# An antibody Fv against a BamD-like protein

The target is the outer membrane lipoprotein BamD-like domain-containing protein from Sorangium cellulosum.

Target sequence: MEARRQGQPRRAIERLDRLLGRYPDSPLAEIARVERLRAIGMLGDKDRTAAEARRYLKDYPRGFGHEEATSASRAGGARP

Starting heavy and light chains, each numbered sequentially: VH: DVQLQESGPGLVKPSQSLSLTCTVTGYSSTDLSLWNWIRQFPGNKLEWMGYIHSFGTTRYNPSLKSRISITRDTSKNQFFLQLNSVTTEDTATYYCAIITFPNSYWGQGTLVTVSA VL: DIVLTQSPTIMSVSPGEKVTLTCSASSSVRTSYLYWYQQKPGSSPKVWIYSTSNLASGVPARFSGSGSGTSYSLTISSMEAEDAASYFCLQFSSSSSTFGGGTKLELK

Structure prediction before any mutation:
């Protein structure tokens, strides 16, 4: 059960990374970044999640994921 | 082969809801994909209505705001359009489409007429 | 919302002539988000050019796309009968999408 749950977020990240690597200019790239951030969050590493959220905010300052990424960026930074 | 087929009533009365089903065969990838509804009015103007993507998030055309709902049943490989409070201006050919980059797969379209 | 304007609405062209179809945006559009679709009567639209200048699979080499900012074009170097269709530009982004009004290309 636990290995399957952890494997699902990692498989999602792998697939999203293939899209981002192969088609970095794709109109789907921002969606892929937001879903990747969510998958990283499911792994439970708050510092990695916050770092990814900050990278999203830098690359997409008016992106549709702004509120979600802002919240994720503060949660990791606030609790080392 | 990927095939998409729209289905639903071809005639809807004003103020009612328009409900359509898109049935998808030959597509089962877990990769990111956008599952869209697009309509084409008399006079050929195309309007993107919205999508639900393969991870479950929806995005809608702001002009359709709270009138539109798009949902998906992954167990049946189907997704659905609901458009509330229709008027005669909603008369159009409705397409479902799956967009993966750079590919897209479209249904044949179904005409929906809104008339008393 | 970004408005995409295509004119003329109808264009008649003789076989062998060069065709240029234009798409003007009300504000700047990323070149990677600008698409062209071809639609023939009785058929659904098909992606023809993606990200301004990349031909979709199976599109003849006589087609090309170019542009940036607010001005984009689709060019056919030599008109063929099979190229008669409607052509739509599309701004496709993660948050919303907008189609141009289309240009119907007819063989004269």
């Amino acid at each position: 059960m636990e290995a399957r749950r952890q494997g699902q977020p990692r498989r999602a990240i792998e697939r999203l990374d293939r899209l981002l690597g192969r088609y970095p200019d794709s109109p789907l790239a921002e969606i892929a970044r937001v879903e990747r951030l969510r998958a990283i969050g499911m792994l439970g590493d708050k510092d990695r999640t916050a770092a990814e959220a900050r990278r999203y905010l830098k690359d997409y300052p008016r992106g549709f994921g702004h509120e979600e990424a802002t919240s994720a960026s503060r949660a990791g930074g606030a609790r080392p | 082969d990927v095939q998409l087929q729209e289905s639903g009533p071809g005639l809807v009365k004003p103020s009612q809801s328009l409900s359509l089903t898109c049935t998808v065969t030959g597509y089962s990838s877990t990769d990111l994909s956008l599952w869209n509804w697009i309509r084409q009015f008399p006079g050929n103007k195309l309007e993107w209505m919205g999508y639900i993507h393969s991870f479950g998030t929806t995005r809608y055309n702001p002009s359709l705001k709270s009138r539109i709902s798009i949902t998906r049943d992954t167990s049946k490989n189907q997704f659905f359009l609901q458009l509330n409070s229709v008027t005669t201006e909603d008369t159009a050919t409705y397409y479902c489409a799956i967009i993966t980059f750079p590919n897209s797969y479209w249904g044949q379209g179904t005409l929906v007429t809104v008339s008393a | 919302d970004i408005v995409l304007t295509q004119s003329p609405t109808i264009m008649s062209v003789s076989p062998g002539e060069k065709v240029t179809l234009t798409c003007s945006a009300s504000s700047s559009v990323r070149t990677s988000y600008l698409y062209w679709y071809q639609q023939k009567p009785g058929s659904s639209p098909k992606v023809w050019i993606y990200s301004t200048s990349n031909l979709a699979s199976g599109v003849p080499a006589r087609f090309s796309g170019s542009g940036s900012g607010t001005s984009y074009s689709l060019t056919i170097s030599s008109m063929e009968a099979e190229d008669a269709a409607s052509y739509f530009c599309l701004q496709f982004s993660s948050s919303s999408s907008t189609f141009g009004g289309g240009t119907k290309l007819e063989l004269k």

All structures and outcomes here are computed predictions, not measurements.

1. The first candidate combines heavy Asp31Ala, Phe55Asp and Ile99Leu with light Phe92Trp. Originally, heavy Phe55 rests on target Leu16 and Glu35 and light Phe92 on target Pro27, while the other two make only glancing contact. The predicted outcome is a large decline in binding. Heavy Asp55 forms a salt bridge with target Arg38, but the pose shifts and heavy His53 loses target Glu35. The charge pair may be a poor substitute for aromatic packing.

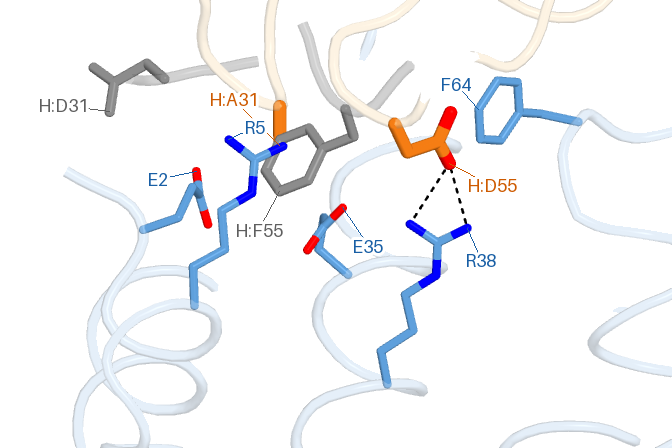
Heavy Phe55Asp and Asp31Ala near target Glu35 and Arg38, with old side chains gray, new ones orange and target residues blue. Dashes in these pictures mark polar contacts in a single prediction; the description keeps to bonds found in a majority of the models.

2. Next come heavy Thr30Tyr and Thr57Tyr with light Ser93Val and Ser94Tyr. The threonines hydrogen-bond to target Arg15, Glu35 and Arg38, and light Ser94 to the target Pro27 backbone. In the model, this candidate performs worse than the incumbent. All three tyrosines find packing, and light Tyr94 bonds to target Glu30, but that apparently fails to repay the lost hydrogen bonds.

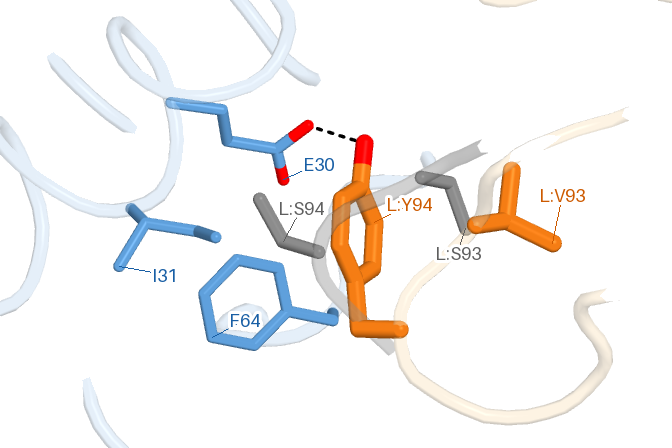
Light Ser94Tyr and Ser93Val near target Glu30, Ile31 and Phe64.

3. Light Tyr33Pro replaces a ring lying against target Pro27. The change seems to hurt predicted binding badly. The complex cannot be modelled reliably, so there are no new contacts to read. Proline removes the aromatic surface and may also distort CDR-L1.

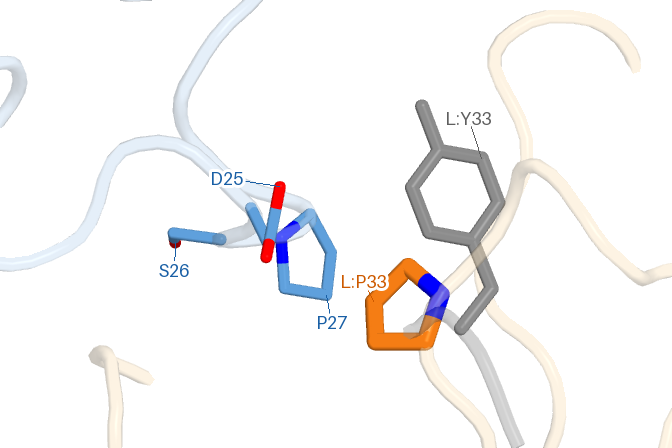
Light Tyr33Pro, laid onto the earlier pose, beside target Asp25, Ser26 and Pro27.

4. Light Ser94Gly trims a residue that bonds to the target Pro27 backbone and touches target Glu30, Ile31 and Phe64. The candidate is predicted to bind more tightly and becomes the incumbent. Glycine only grazes the target, but heavy Thr30 gains packing on target Arg15, and the heavy Phe55 backbone bonds to target Arg4. Extra room or flexibility probably lets the Fv settle better.

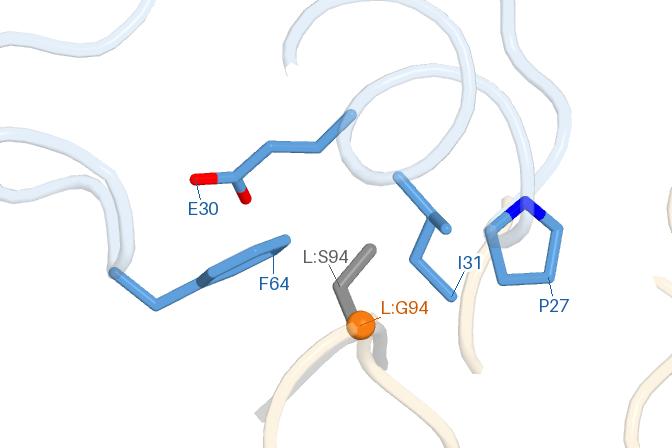
Light Ser94Gly near target Pro27, Glu30, Ile31 and Phe64.

5. Heavy His53Arg accompanies light Ser32Asn. The histidine touches target Ile31 and bonds to target Glu35; the serine bonds to the target Asp25 backbone. With these changes, affinity is expected to fall sharply. Heavy Arg53 pairs with target Glu35 but also sits close to target Arg38, and CDR-H1 loses contact with target Arg15 and Leu19. Repulsion between arginines is plausible, though light Asn32, now bonded to the target Ser26 backbone, may contribute.

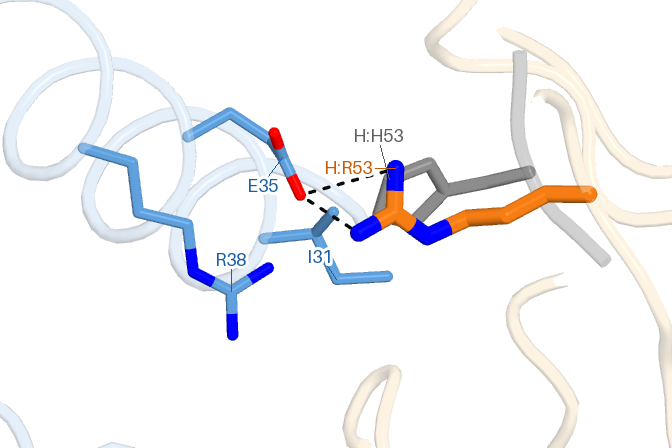
Heavy His53Arg beside target Ile31, Glu35 and Arg38.

6. Heavy His53Asn and Thr57Ser alter two hydrogen-bond partners of target Glu35, the threonine also reaching target Arg38. The computed outcome is an improvement, and both changes carry forward. The new residues keep those bonds, although heavy Asn53 gives up packing on target Ile31. Compact, neutral polar groups seem to suit this pair of opposite charges.

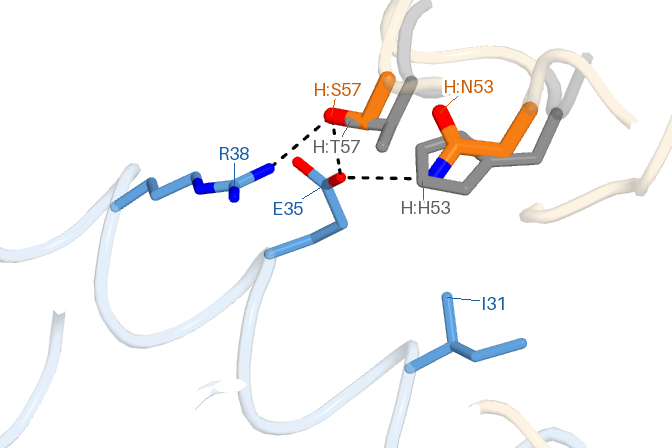
Heavy His53Asn and Thr57Ser beside target Ile31, Glu35 and Arg38.

7. Heavy Asp31Phe joins light Tyr35Arg, Ser93Ile and Gly94Asn. Of the old residues, only light Tyr35 makes substantial contact, against target Pro27. The candidate performs far worse than the incumbent in the prediction. Light Arg35 finds no stable partner, and the other replacements merely brush the target. Losing the tyrosine and filling the space at light position 94 are both likely costs.

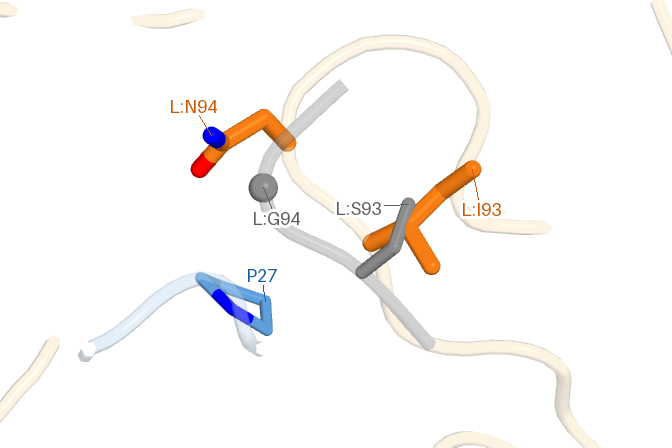
Light Gly94Asn and Ser93Ile near target Pro27.

8. Heavy Phe55His and Phe101Tyr make two rings more polar. The first lies on target Ala12, Leu16 and Glu35, the second on target Tyr23, Ser26 and Pro27. Together they seem to hurt modelled binding greatly. Heavy Tyr101 keeps its neighbors, but the pose shifts and heavy His55 moves to target Ile31 and Val34, bonding to target Glu35. The abandoned nonpolar patch probably matters more than that bond.

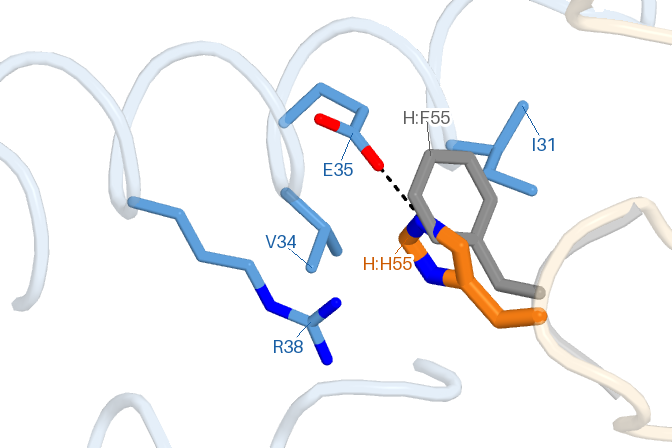
Heavy Phe55His near target Ile31, Val34, Glu35 and Arg38.

9. Heavy Tyr51Phe and light Phe92Met alter residues resting, respectively, on target Ile31 and on target Pro27 and Leu28. The candidate is predicted to bind much like the incumbent, which stays. Only the contact with target Leu28 goes, suggesting that neither the heavy-chain hydroxyl nor the light-chain ring is essential.

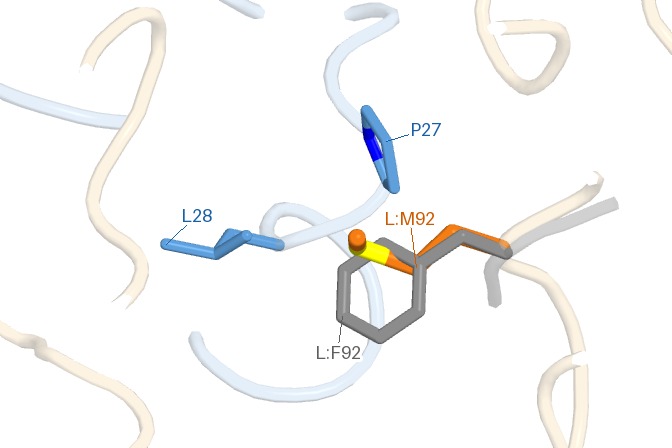
Light Phe92Met beside target Pro27 and Leu28.

10. Heavy Thr30Leu comes with light Tyr35Arg, Ser93Asn and Gly94Asn. The threonine leans on target Arg15 and the tyrosine on target Pro27. Affinity is expected to decrease steeply. Both contacts fade, and heavy Arg59 approaches the like charge of target Arg38. The two light-chain changes shared with candidate 7 are natural suspects, though neither is isolated.

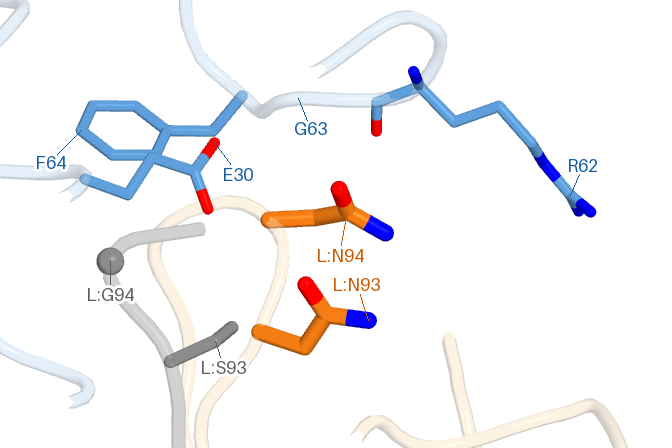
Light Gly94Asn and Ser93Asn near target Glu30, Arg62 and Phe64.

11. Heavy Ser57Ala is paired with light Gly94Ala. The serine bonds to target Glu35 and Arg38, whereas the glycine hardly reaches the target. The predicted result is a decline. Light Ala94 gains packing on target Gly63 and Phe64, but heavy Ala57 has no hydroxyl to maintain the bonds. That loss, or reduced freedom in CDR-L3, could be responsible.

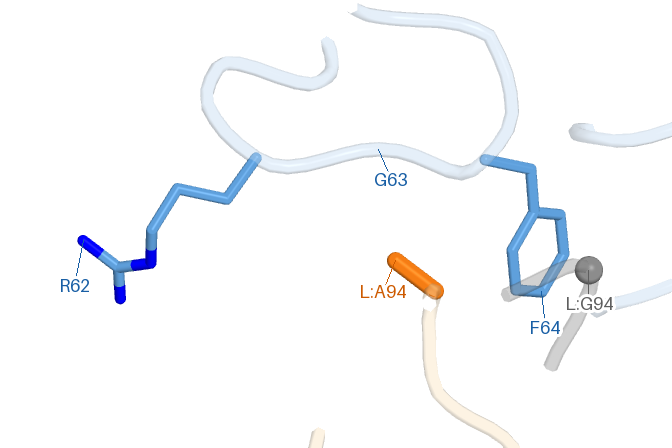
Light Gly94Ala beside target Arg62, Gly63 and Phe64.

12. Heavy Thr30Ser removes a methyl group from a residue touching target Arg15. The modelled candidate performs on par with the incumbent and is not kept. Serine both touches and hydrogen-bonds to that arginine, so the methyl looks dispensable.

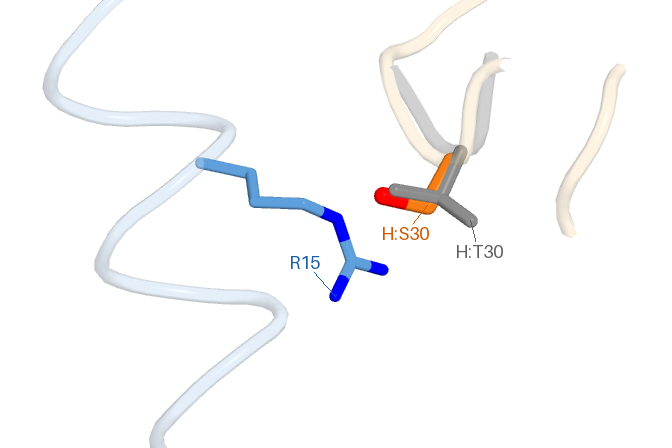
Heavy Thr30Ser beside target Arg15.

13. Heavy Asn103Ser shortens a CDR-H3 residue with no consistent target contact. It seems not to matter for predicted binding, and the incumbent stands. Serine is equally uninvolved, which presumably explains the result.

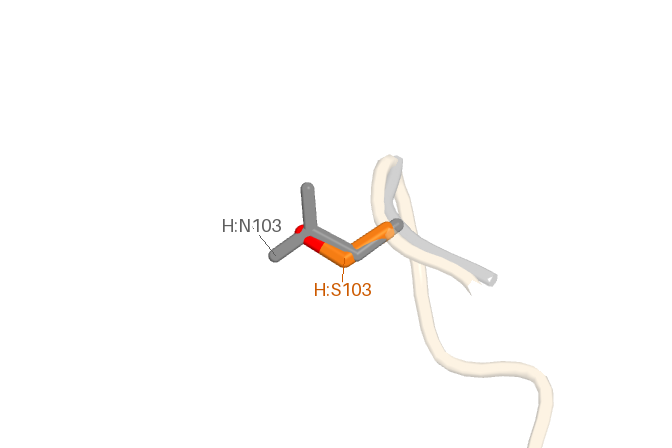
Heavy Asn103Ser, with no target residue close enough to draw.

14. Light Val29Ile enlarges a CDR-L1 residue that lacks a stable target partner. The candidate is computed to bind about as well as the incumbent and is set aside. Isoleucine finds no partner either, and the loop apparently accommodates it.

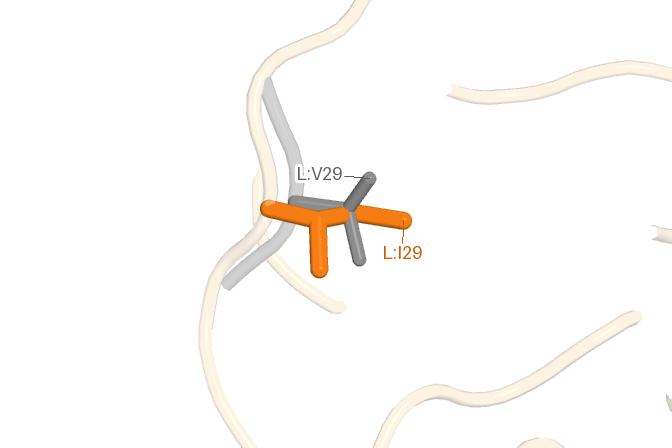
Light Val29Ile, with no target residue near enough to show.

15. Light Tyr35Glu and Gly94Leu replace a ring on target Pro27 and a glycine that skims the surface. Predicted affinity drops markedly. Light Glu35 makes no lasting contact, light Leu94 only grazes target Arg62 and Phe64, and heavy Phe101 loses target Tyr23 and Ser26. A carboxylate is probably a poor partner for proline, and the leucine's bulk may add to the trouble.

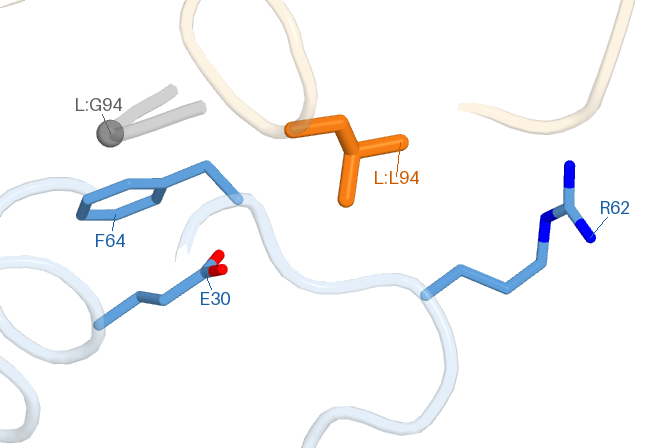
Light Gly94Leu near target Glu30, Arg62 and Phe64.

16. Heavy Trp35Tyr, Arg59Gln and Pro102Thr accompany light Phe92Leu. The tryptophan has no regular contact, the arginine lies on target Phe64, the proline brushes target Tyr23, and the phenylalanine covers target Pro27 and Leu28. The predicted outcome is an improvement, making this the incumbent. Heavy Thr102 now sits against target Tyr23, and light Leu92 retains target Pro27. Heavy Asp31 and Phe101 take over packing on target Leu19 from heavy Leu32. A resettled CDR-H3 or less positive charge near target Arg38 could help, but no single change can be credited.

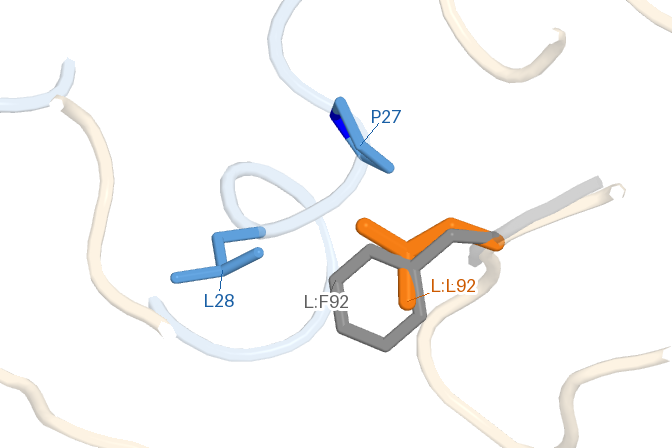
Light Phe92Leu beside target Pro27 and Leu28.

17. Heavy Thr30Gln and Leu32Ile join light Tyr33Phe and Ser95Arg. The old heavy residues engage target Arg15, Ile31 and Ala32, and the light ones target Pro27 and Phe64. In the model, the candidate performs worse than the incumbent. Light Phe33 keeps its packing, and light Arg95 adds bonds to the backbone of target Arg62 and Gly63. However, heavy Gln30 loses target Arg15 and heavy Ile32 loses target Ala32, which probably outweighs the gain.

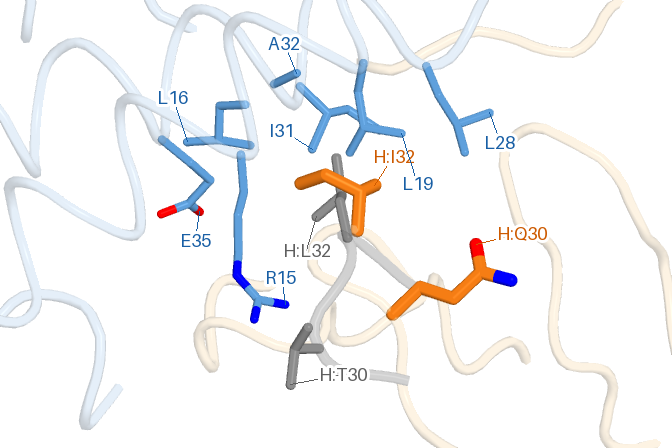
Heavy Leu32Ile and Thr30Gln near target Arg15, Leu19, Ile31 and Ala32.

18. Heavy Asp31Asn and Phe55Leu come with light Tyr33Trp and Tyr35Met. The aspartate forms a salt bridge with target Arg18, the phenylalanine covers target Ala12, Leu16 and Glu35, and both tyrosines meet target Pro27. The combination seems to hurt predicted binding severely. The pose shifts, the salt bridge disappears, neither light replacement holds the proline, and heavy Leu55 slides toward target Ile31, Val34 and Phe64. Several anchors appear to give way together.

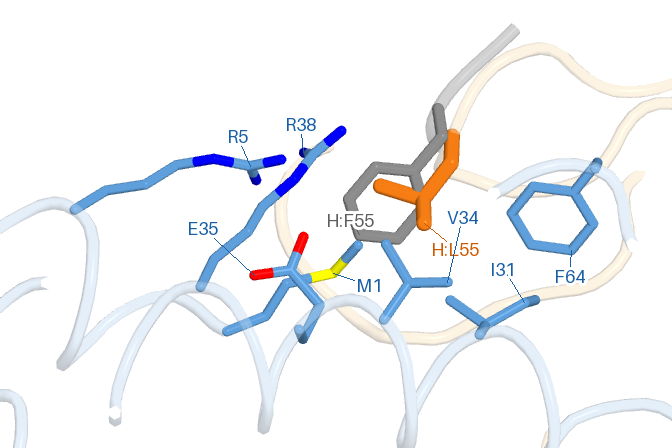
Heavy Phe55Leu near target Ile31, Val34, Glu35 and Phe64.

The best design overall is candidate 16, which has a confidently modelled interface and is predicted to bind far better than the start. It carries heavy Trp35Tyr, His53Asn, Thr57Ser, Arg59Gln and Pro102Thr, with light Phe92Leu and Ser94Gly.

Final sequences: VH: DVQLQESGPGLVKPSQSLSLTCTVTGYSSTDLSLYNWIRQFPGNKLEWMGYINSFGSTQYNPSLKSRISITRDTSKNQFFLQLNSVTTEDTATYYCAIITFTNSYWGQGTLVTVSA VL: DIVLTQSPTIMSVSPGEKVTLTCSASSSVRTSYLYWYQQKPGSSPKVWIYSTSNLASGVPARFSGSGSGTSYSLTISSMEAEDAASYFCLQLSGSSSTFGGGTKLELK

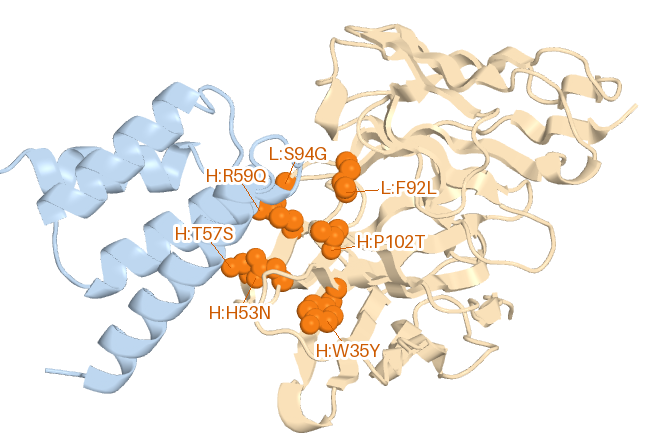
The final complex, with the target pale blue, the binder pale orange and side chains that differ from the start as orange spheres.

The predictions favor hydrophobic packing around target Pro27, supplied by light Tyr33 and Tyr35 and a nonpolar residue at light position 92, which need not be aromatic. Nearby, light position 94 does best as glycine. Heavy Leu32, Leu34 and Tyr51 cover target Ile31, while heavy Phe101 and Thr102 meet target Tyr23. Phenylalanine is preferred at heavy position 55, against target Ala12 and Leu16: every candidate replacing it shifts pose, although each carries other changes too.

For the target's charged residues, the predictions favor short side chains: threonine or serine at heavy position 30 for target Arg15, heavy Asp31 for target Arg18, and neutral heavy Asn53 and Ser57 at the target Glu35–Arg38 pair. Mostly on the evidence of combined changes, they argue against adding charge beside that pair or at light position 35, bulk at light position 94, and proline at light position 33. A new hydrogen bond or salt bridge is unlikely to help if it costs the established packing.